A minibinder against a plant COX assembly protein

A glutamine on the target's last helix lies where two helices of the starting binder come together. The target is the COX assembly mitochondrial protein of flowering plants (Mesangiospermae), possibly just one domain of it, and the binder has 88 residues.

Target: MEEVGRDRTGCENLQRALSECHQRFGPGATRDAACRHLNRALAECLVSFVCPEESEAVRTLCGSGGTRLKRSQCQQAQLSLSVCISSHQPD

Starting binder: MSEKKLTKEQREKIVETLYKLVAEQLKKNGKSTDGLRELVRRLIMAAENPAKAALGILLTQVLLGNLSFDEAKRVANSFYEEYEKIVR

In silico complex, binder last:
């Protein structure tokens, strides 16, 4: 399936992996650095399920370095993603 | 059944509070805060529910690799404590 890790069950597996990563390292900068890729993967999983287009735009436009135009497009993509996430929150 | 009608002054205070809390954590992480205040402002001033909008900002920062989930949760908790003071 091309959407591995995008459904709720796949995201829960990533959450478990992140918890295990946190158990391997004590709190602090070492833990944050060692577990950073799992943090990003989980965030991508959660927001890609509900906001796939907006998530891709952030990933694409907010990459390494860029022109002033690219930075402006990144800011707009971040806004669009934040709005989308907000609209899908319960309560 | 009351609707959450926030004044412009309350929304501006929410903007400043959220920006300060997020920016402080980003700086501790060695991350740029460039454009963050404007992003927060644009989101909060247009939001129907600023409390939900705050989570949108925080999860976006986690996606960018600027915050961990644990950091986002701590910032959210600090924000909601201040948020209650602003809207009350």
């Amino acid at each position: 399936m091309e959407e591995v890790g995008r459904d709720r069950t796949g995201c829960e597996n990533l959450q478990r992996a992140l918890s295990e990563c946190h158990q391997r390292f004590g709190p602090g900068a070492t833990r944050d650095a060692a577990c950073r890729h799992l943090n990003r993967a989980l965030a991508e999983c959660l927001v890609s399920f509900v906001c796939p287009e907006e998530s891709e735009a952030v990933r694409t436009l907010c990459g390494s370095g860029g022109t002033r135009l690219k930075r402006s497009q990144c800011q707009q993509a971040q806004l669009s993603l934040s709005v989308c996430i907000s609209s899908h929150q319960p309560d | 059944m009351s609707e959450k009608k926030l004044t412009k002054e309350q929304r501006e205070k929410i903007v400043e509070t959220l920006y300060k809390l997020v920016a402080e954590q980003l700086k501790k992480n060695g991350k740029s805060t460039d454009g963050l205040r404007e992003l927060v402002r644009r989101l909060i001033m247009a939001a129907e529910n600023p409390a939900k909008a705050a989570l949108g900002i925080l999860l976006t920062q986690v996606l960018l690799g600027n915050l961990s989930f644990d950091e986002a949760k701590r910032v959210a908790n600090s924000f909601y404590e201040e948020y209650e003071k602003i809207v009350r």

Every structure and binding outcome here is computed, not measured. The glutamine is target Q78, and the site extends from it to the chain's end and across to the helix bearing target N39 and A43. Residues belong to the binder unless marked as the target's. Each mutant is made from and compared with the reference, the best design so far, which is initially the starting binder.

1. R42 hydrogen-bonds to target Q76, G56 grazes target S82, I85, S86 and Q89, and F69 rests on target L42 and A43. What follows from R to Q at position 42, G to F at position 56 and F to R at position 69? Result: The mutant is predicted to bind far more weakly and has no reliable pose. A ring replacing glycine may crowd the target helix, and arginine may suit the nonpolar patch poorly, but these effects cannot be separated.

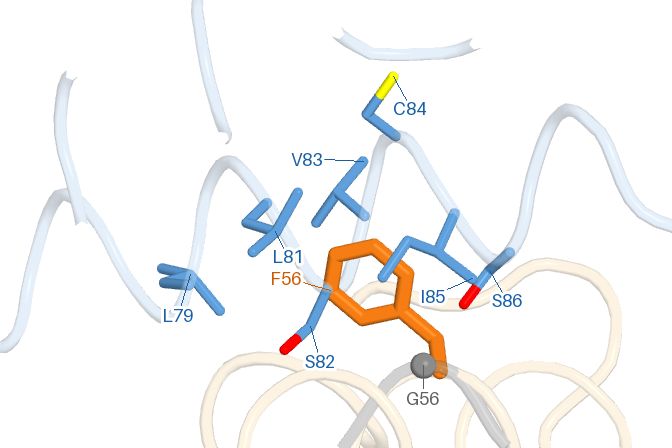
G to F at position 56, laid onto the reference pose near target S82, I85 and S86, with the old side chain gray, the new one orange and target residues blue. In every panel, a dashed line is a polar contact in that particular model; the discussion ignores those that don't recur across predictions.

2. Besides its side-chain packing, F69 makes a backbone hydrogen bond to target N39. How does F to L at position 69 fare alone? Result: Predicted binding is essentially unchanged. Leucine keeps the bond and the contact with target L42 but loses target A43, so an aromatic ring appears unnecessary.

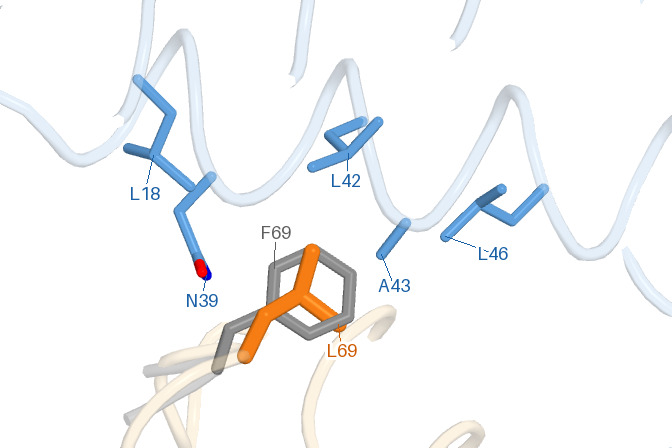
F to L at position 69, with target N39, L42 and A43.

3. G56 faces the target's last helix, brushing target S82 and I85. What does G to V at position 56 do by itself? Result: Predicted affinity falls sharply, and no convincing complex forms. The helices probably approach too closely here to admit a branched side chain, which could also account for mutant 1.

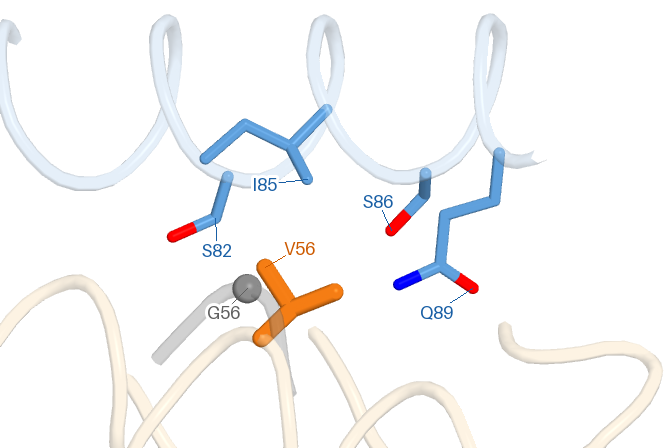
G to V at position 56, with target S82, I85, S86 and Q89.

4. L43 lies against target L79, S82 and V83, A53 skims target S86, and D70 skims target H22 and R31. What comes of L to R at position 43, A to P at position 53 and D to N at position 70? Result: The combination is predicted to be neutral. R43 retains the packing and adds hydrogen bonds to target S82 and S86, while P53 and N70 make only glancing contact. K52 trades its hydrogen bonds to target Q89 for one to target S86, so gains and losses may cancel.

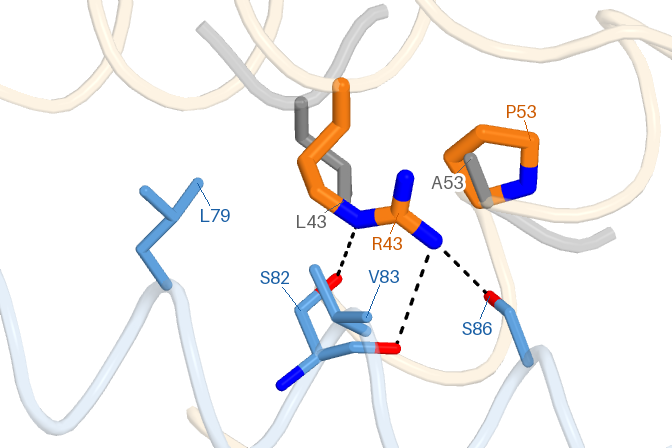
L to R at position 43 and A to P at position 53, with target L79, S82, V83 and S86.

5. L39 covers target Q78 and L79, A53 sits near target S86, and L55 leans on target Q89. How do L to T at position 39, A to H at position 53 and L to S at position 55 compare? Result: Predicted affinity stays about level. H53 hydrogen-bonds to target S86 and S55 to target Q89, but T39 holds only target L79, and K52 loses a backbone bond. The new polar contacts may merely replace what is lost.

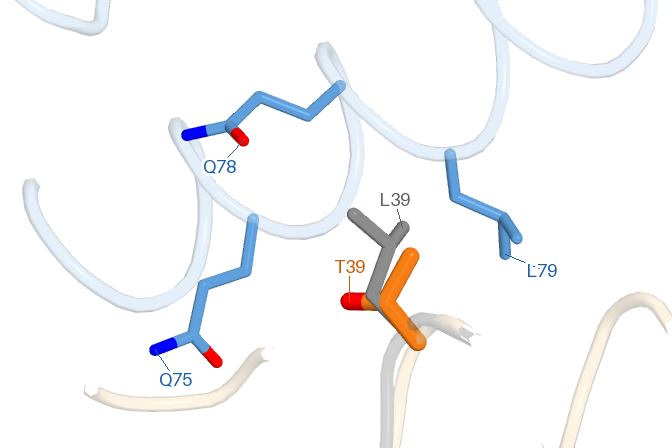
L to T at position 39, with target Q75, Q78 and L79.

6. T60 nestles against target Q78 and L81 and hydrogen-bonds to target S82. What is the effect of T to I at position 60? Result: The substitution is predicted to be deleterious, and the pose becomes uncertain. Isoleucine removes the hydroxyl and adds bulk beside a branch point close to the backbone, a shape that may fit badly here.

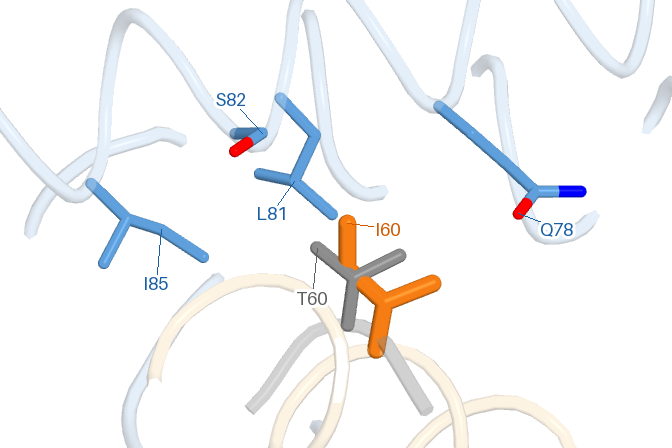
T to I at position 60, with target Q78, L81 and S82.

7. L55 meets target Q89, I57 just reaches target S82, and L64 sits among target V58, C62 and Q78. What happens with L to E at position 55, I to T at position 57 and L to W at position 64? Result: The mutant underperforms badly in silico, without a dependable pose. Tryptophan may be too large for the leucine's niche, though either companion substitution could contribute.

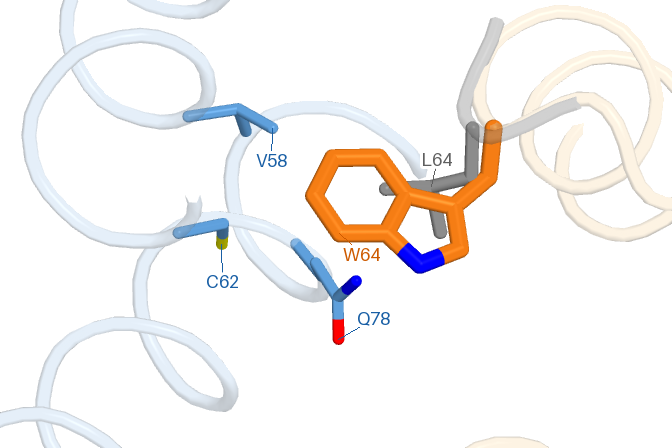
L to W at position 64, with target V58, C62 and Q78.

8. L39 contacts target Q78 and L79, K52 hydrogen-bonds to target Q89 and lies against target D91, and E71 sits near the like-charged target D32. What about L to M at position 39, K to Q at position 52 and E to I at position 71? Result: Predicted binding is reduced, and the binder's placement is unresolved. Losing the positive charge beside the target's acidic end is one plausible cause.

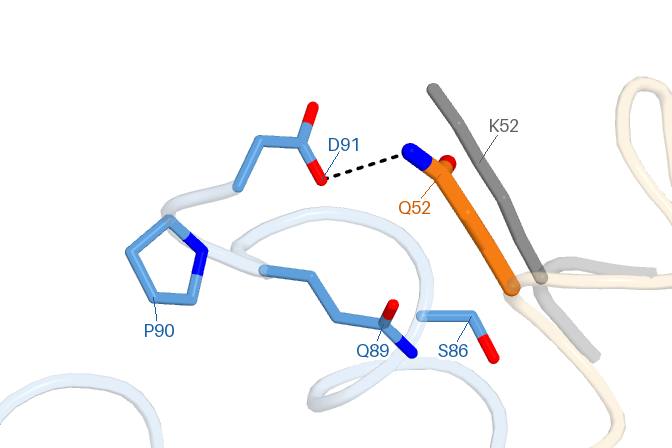
K to Q at position 52, with target Q89, P90 and D91.

9. A53 makes only a faint contact with target S86. How does A to I at position 53 fare? Result: The mutant is predicted to bind more tightly and becomes the reference. I53 packs against target S82 and V83, while L43 gives up target V83. The larger hydrophobic side chain probably covers surface that alanine cannot reach.

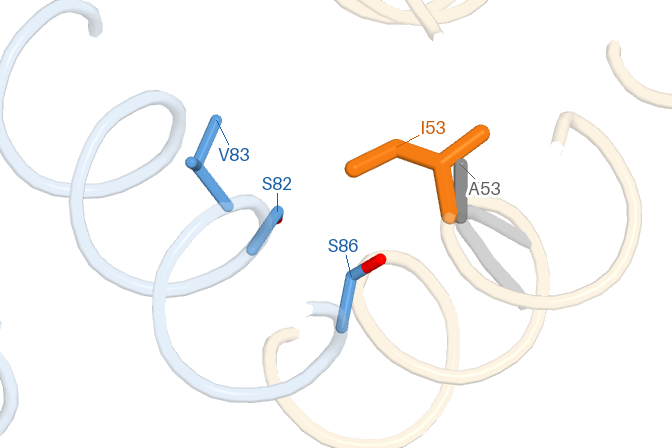
A to I at position 53, with target S82, V83 and S86.

10. L39 still covers target Q78 and L79, loop residue S68 grazes target N39, and E71 neighbours target D32. What follows from L to M at position 39, S to M at position 68 and E to R at position 71? Result: Predicted binding is little changed. M39 keeps the leucine's contacts and M68 reaches target R36, but I53 loses target V83. R71 removes a like-charge pairing without forming a salt bridge. Methionine at 39 now seems an unlikely explanation for mutant 8.

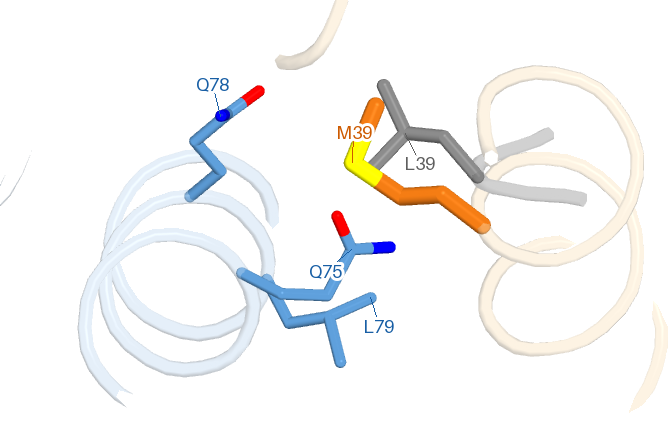
L to M at position 39, with target Q75, Q78 and L79.

11. I53 rests on target S82 and V83, G56 brushes target S82, I85 and Q89, and V62 lightly touches target N39 and A43. What do I to S at position 53, G to I at position 56 and V to H at position 62 do together? Result: Predicted affinity drops steeply, and no trustworthy pose emerges. As with valine, crowding at 56 could suffice, although serine also removes the isoleucine's bulk at 53.

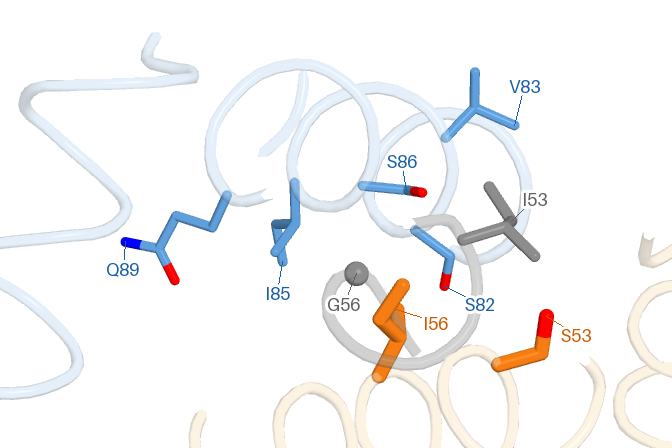
G to I at position 56 and I to S at position 53, with target S82, V83, I85 and Q89.

12. E38 has no lasting target contact, while in this reference K52 forms a salt bridge with target D91 and D70 forms one with target R31. What comes of E to D at position 38, K to E at position 52 and D to Q at position 70? Result: The set is predicted to be strongly deleterious, leaving no credible pose. Neither salt bridge can survive, and E52 may repel target D91. Mutant 4 tolerates a neutral residue at 70, which makes position 52 the likelier cause.

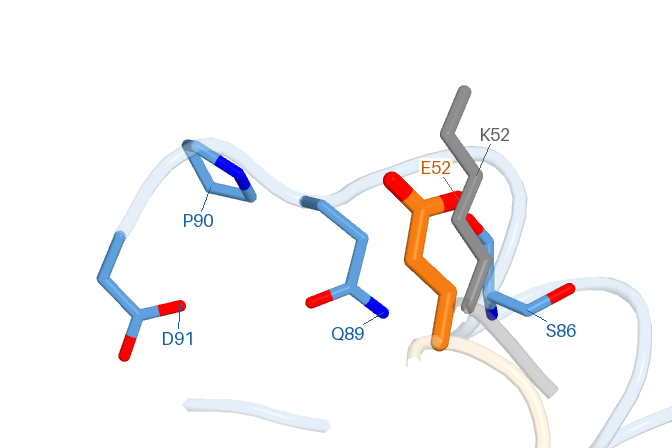
K to E at position 52, with target Q89, P90 and D91.

13. L43 contacts target L79 and S82, K52 engages target Q89 and D91, and E71 lies near target D32. How do L to F at position 43, K to M at position 52 and E to D at position 71 fare? Result: Predicted binding is greatly reduced, with no settled pose. Methionine offers lysine's reach without its charge, again pointing to position 52, though the rigid ring at 43 may also interfere.

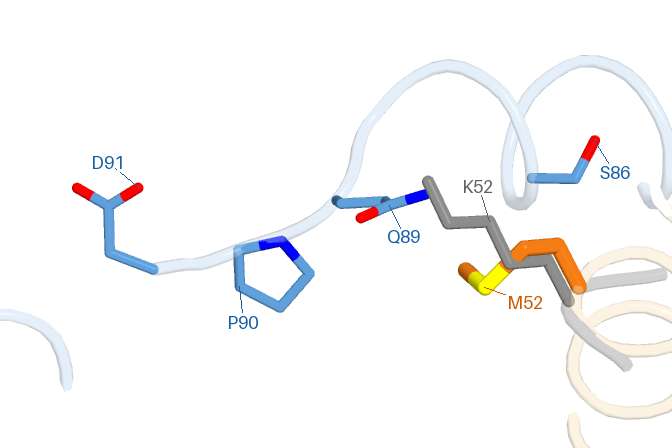
K to M at position 52, with target S86, Q89 and D91.

14. L63 touches target A43, E44, S55 and V58, L64 touches target V58, C62 and Q78, and F69 covers target N39, L42 and A43. What happens with L to A at position 63, L to E at position 64 and F to M at position 69? Result: The mutant is predicted to bind much more weakly and cannot be placed reliably. Glutamate at 64 is a reasonable suspect, since burying a charge against valine and cysteine is costly.

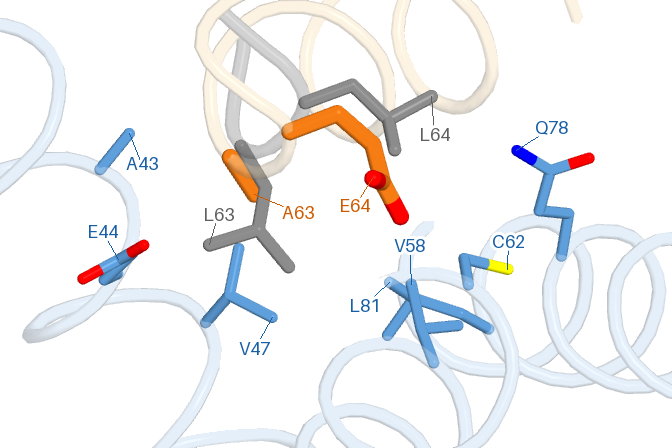
L to A at position 63 and L to E at position 64, with target A43, V58, C62 and Q78.

15. E48 sits in a loop without a persistent target contact. What does E to Q at position 48 do? Result: It is predicted to be neutral. Q48 also stays clear of the target, so the charge here probably matters little.

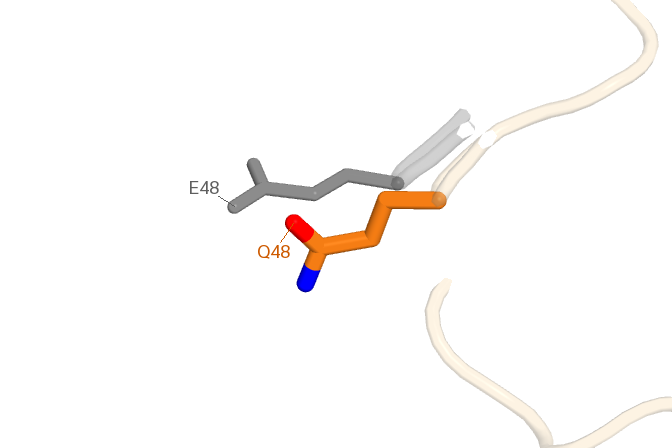
E to Q at position 48, with no target residue near enough to draw.

16. L39 lies on target Q78 and L79, T60 contacts target Q78, L81 and S82, and L63 spans target A43, E44, S55 and V58. What about L to Q at position 39, T to L at position 60 and L to I at position 63? Result: Predicted affinity rises, making this the reference. Q39 hydrogen-bonds to target Q78 and keeps target L79, while L60 packs against target Q78. I63 meets target A43 and V47, with a backbone bond to target R40, and L64 releases target V58 and C62. No single substitution can take the credit. The hydroxyl at 60 appears dispensable here, so mutant 6 may reflect isoleucine's shape.

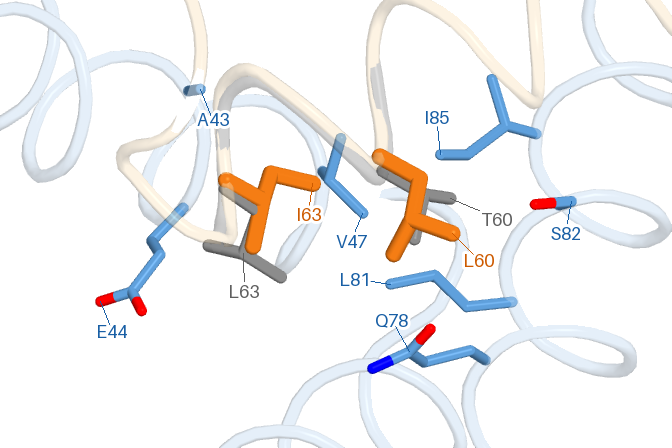
L to I at position 63 and T to L at position 60, with target A43, V47, Q78 and L81.

17. Q39 bonds to target Q78, I53 rests on target V83, and I57 skims target S82. What follows from Q to N at position 39, I to V at position 53 and I to F at position 57? Result: The mutant underperforms by a wide margin in silico. N39 bonds to target Q75 instead, V53 only grazes target S86, and F57 gains no real contact. The shorter side chains at 39 and 53 probably fall short of their former partners.

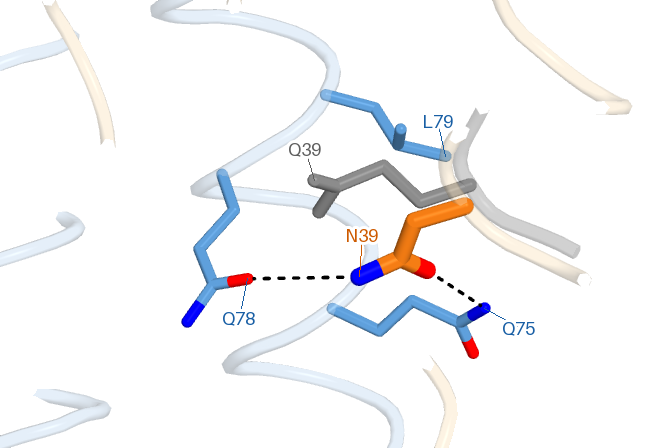
Q to N at position 39, with target Q75, Q78 and L79.

18. I63 packs against target A43 and V47, and its backbone bonds to target R40. How does I to A at position 63 fare? Result: The mutant outperforms the reference in silico and replaces it. A63 lies against target A43 and E44, and L60 gains target L81, while L59 loses target V47 and L64 loses target Q78. The contacts alone do not explain the gain, but a smaller residue may let the helix seat better. Alanine at 63 is thus a doubtful cause of mutant 14's decline, although the background differs.

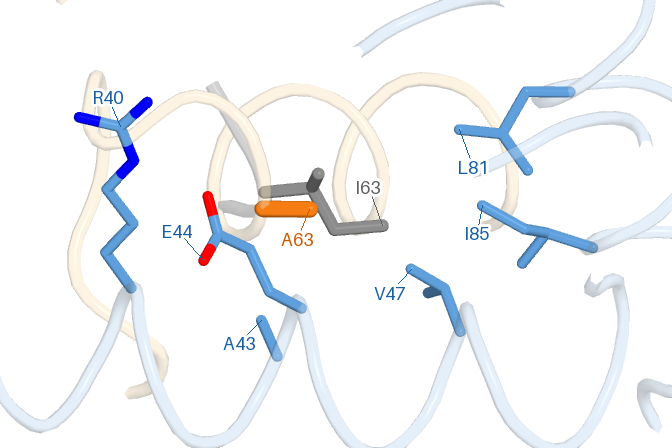
I to A at position 63, with target R40, A43, E44 and V47.

Mutant 18 is the best design overall. It carries Q39, I53, L60 and A63, has a confidently modelled interface, and is predicted to bind far more tightly than the starting binder.

Final binder: MSEKKLTKEQREKIVETLYKLVAEQLKKNGKSTDGLREQVRRLIMAAENPAKIALGILLLQVALGNLSFDEAKRVANSFYEEYEKIVR

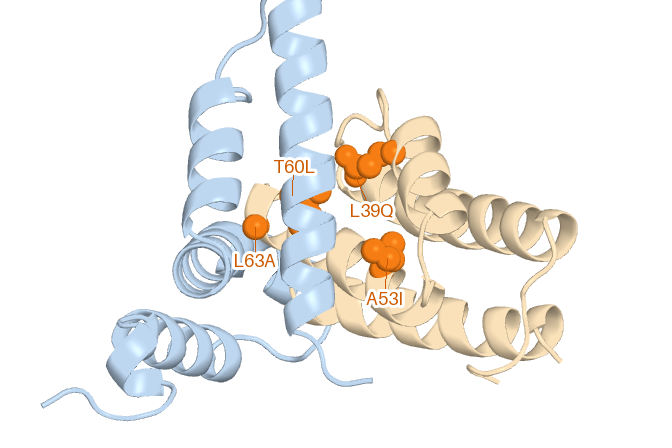
The final complex, with the target pale blue, the binder pale orange and side chains that differ from the start as orange spheres.

The predictions favor a binder that fits closely along the target's last helix. They favor glycine at 56, isoleucine at 53 to cover target V83, and alanine over isoleucine at 63, opposite target A43 and E44. Glutamine at 39 and leucine at 60 suit target Q78, L79 and L81, although they are tested only together. Leucines at 43 and 59 cover target L79 and I85, and either phenylalanine or leucine serves at 69, against target L42.

At the edges, the modelled interface pairs opposite charges: K52 with target D91, D70 with target R31, E71 with target R36, and R74 with target D32. Lysine at 52 seems most worth keeping, since every mutant lacking it has lower predicted affinity, though each carries other substitutions too.

The clearest thing to avoid is a bulky side chain at 56, followed by isoleucine at 60. On evidence from combined substitutions only, the predictions also disfavor tryptophan or glutamate at 64 and shortening Q39 and I53 together.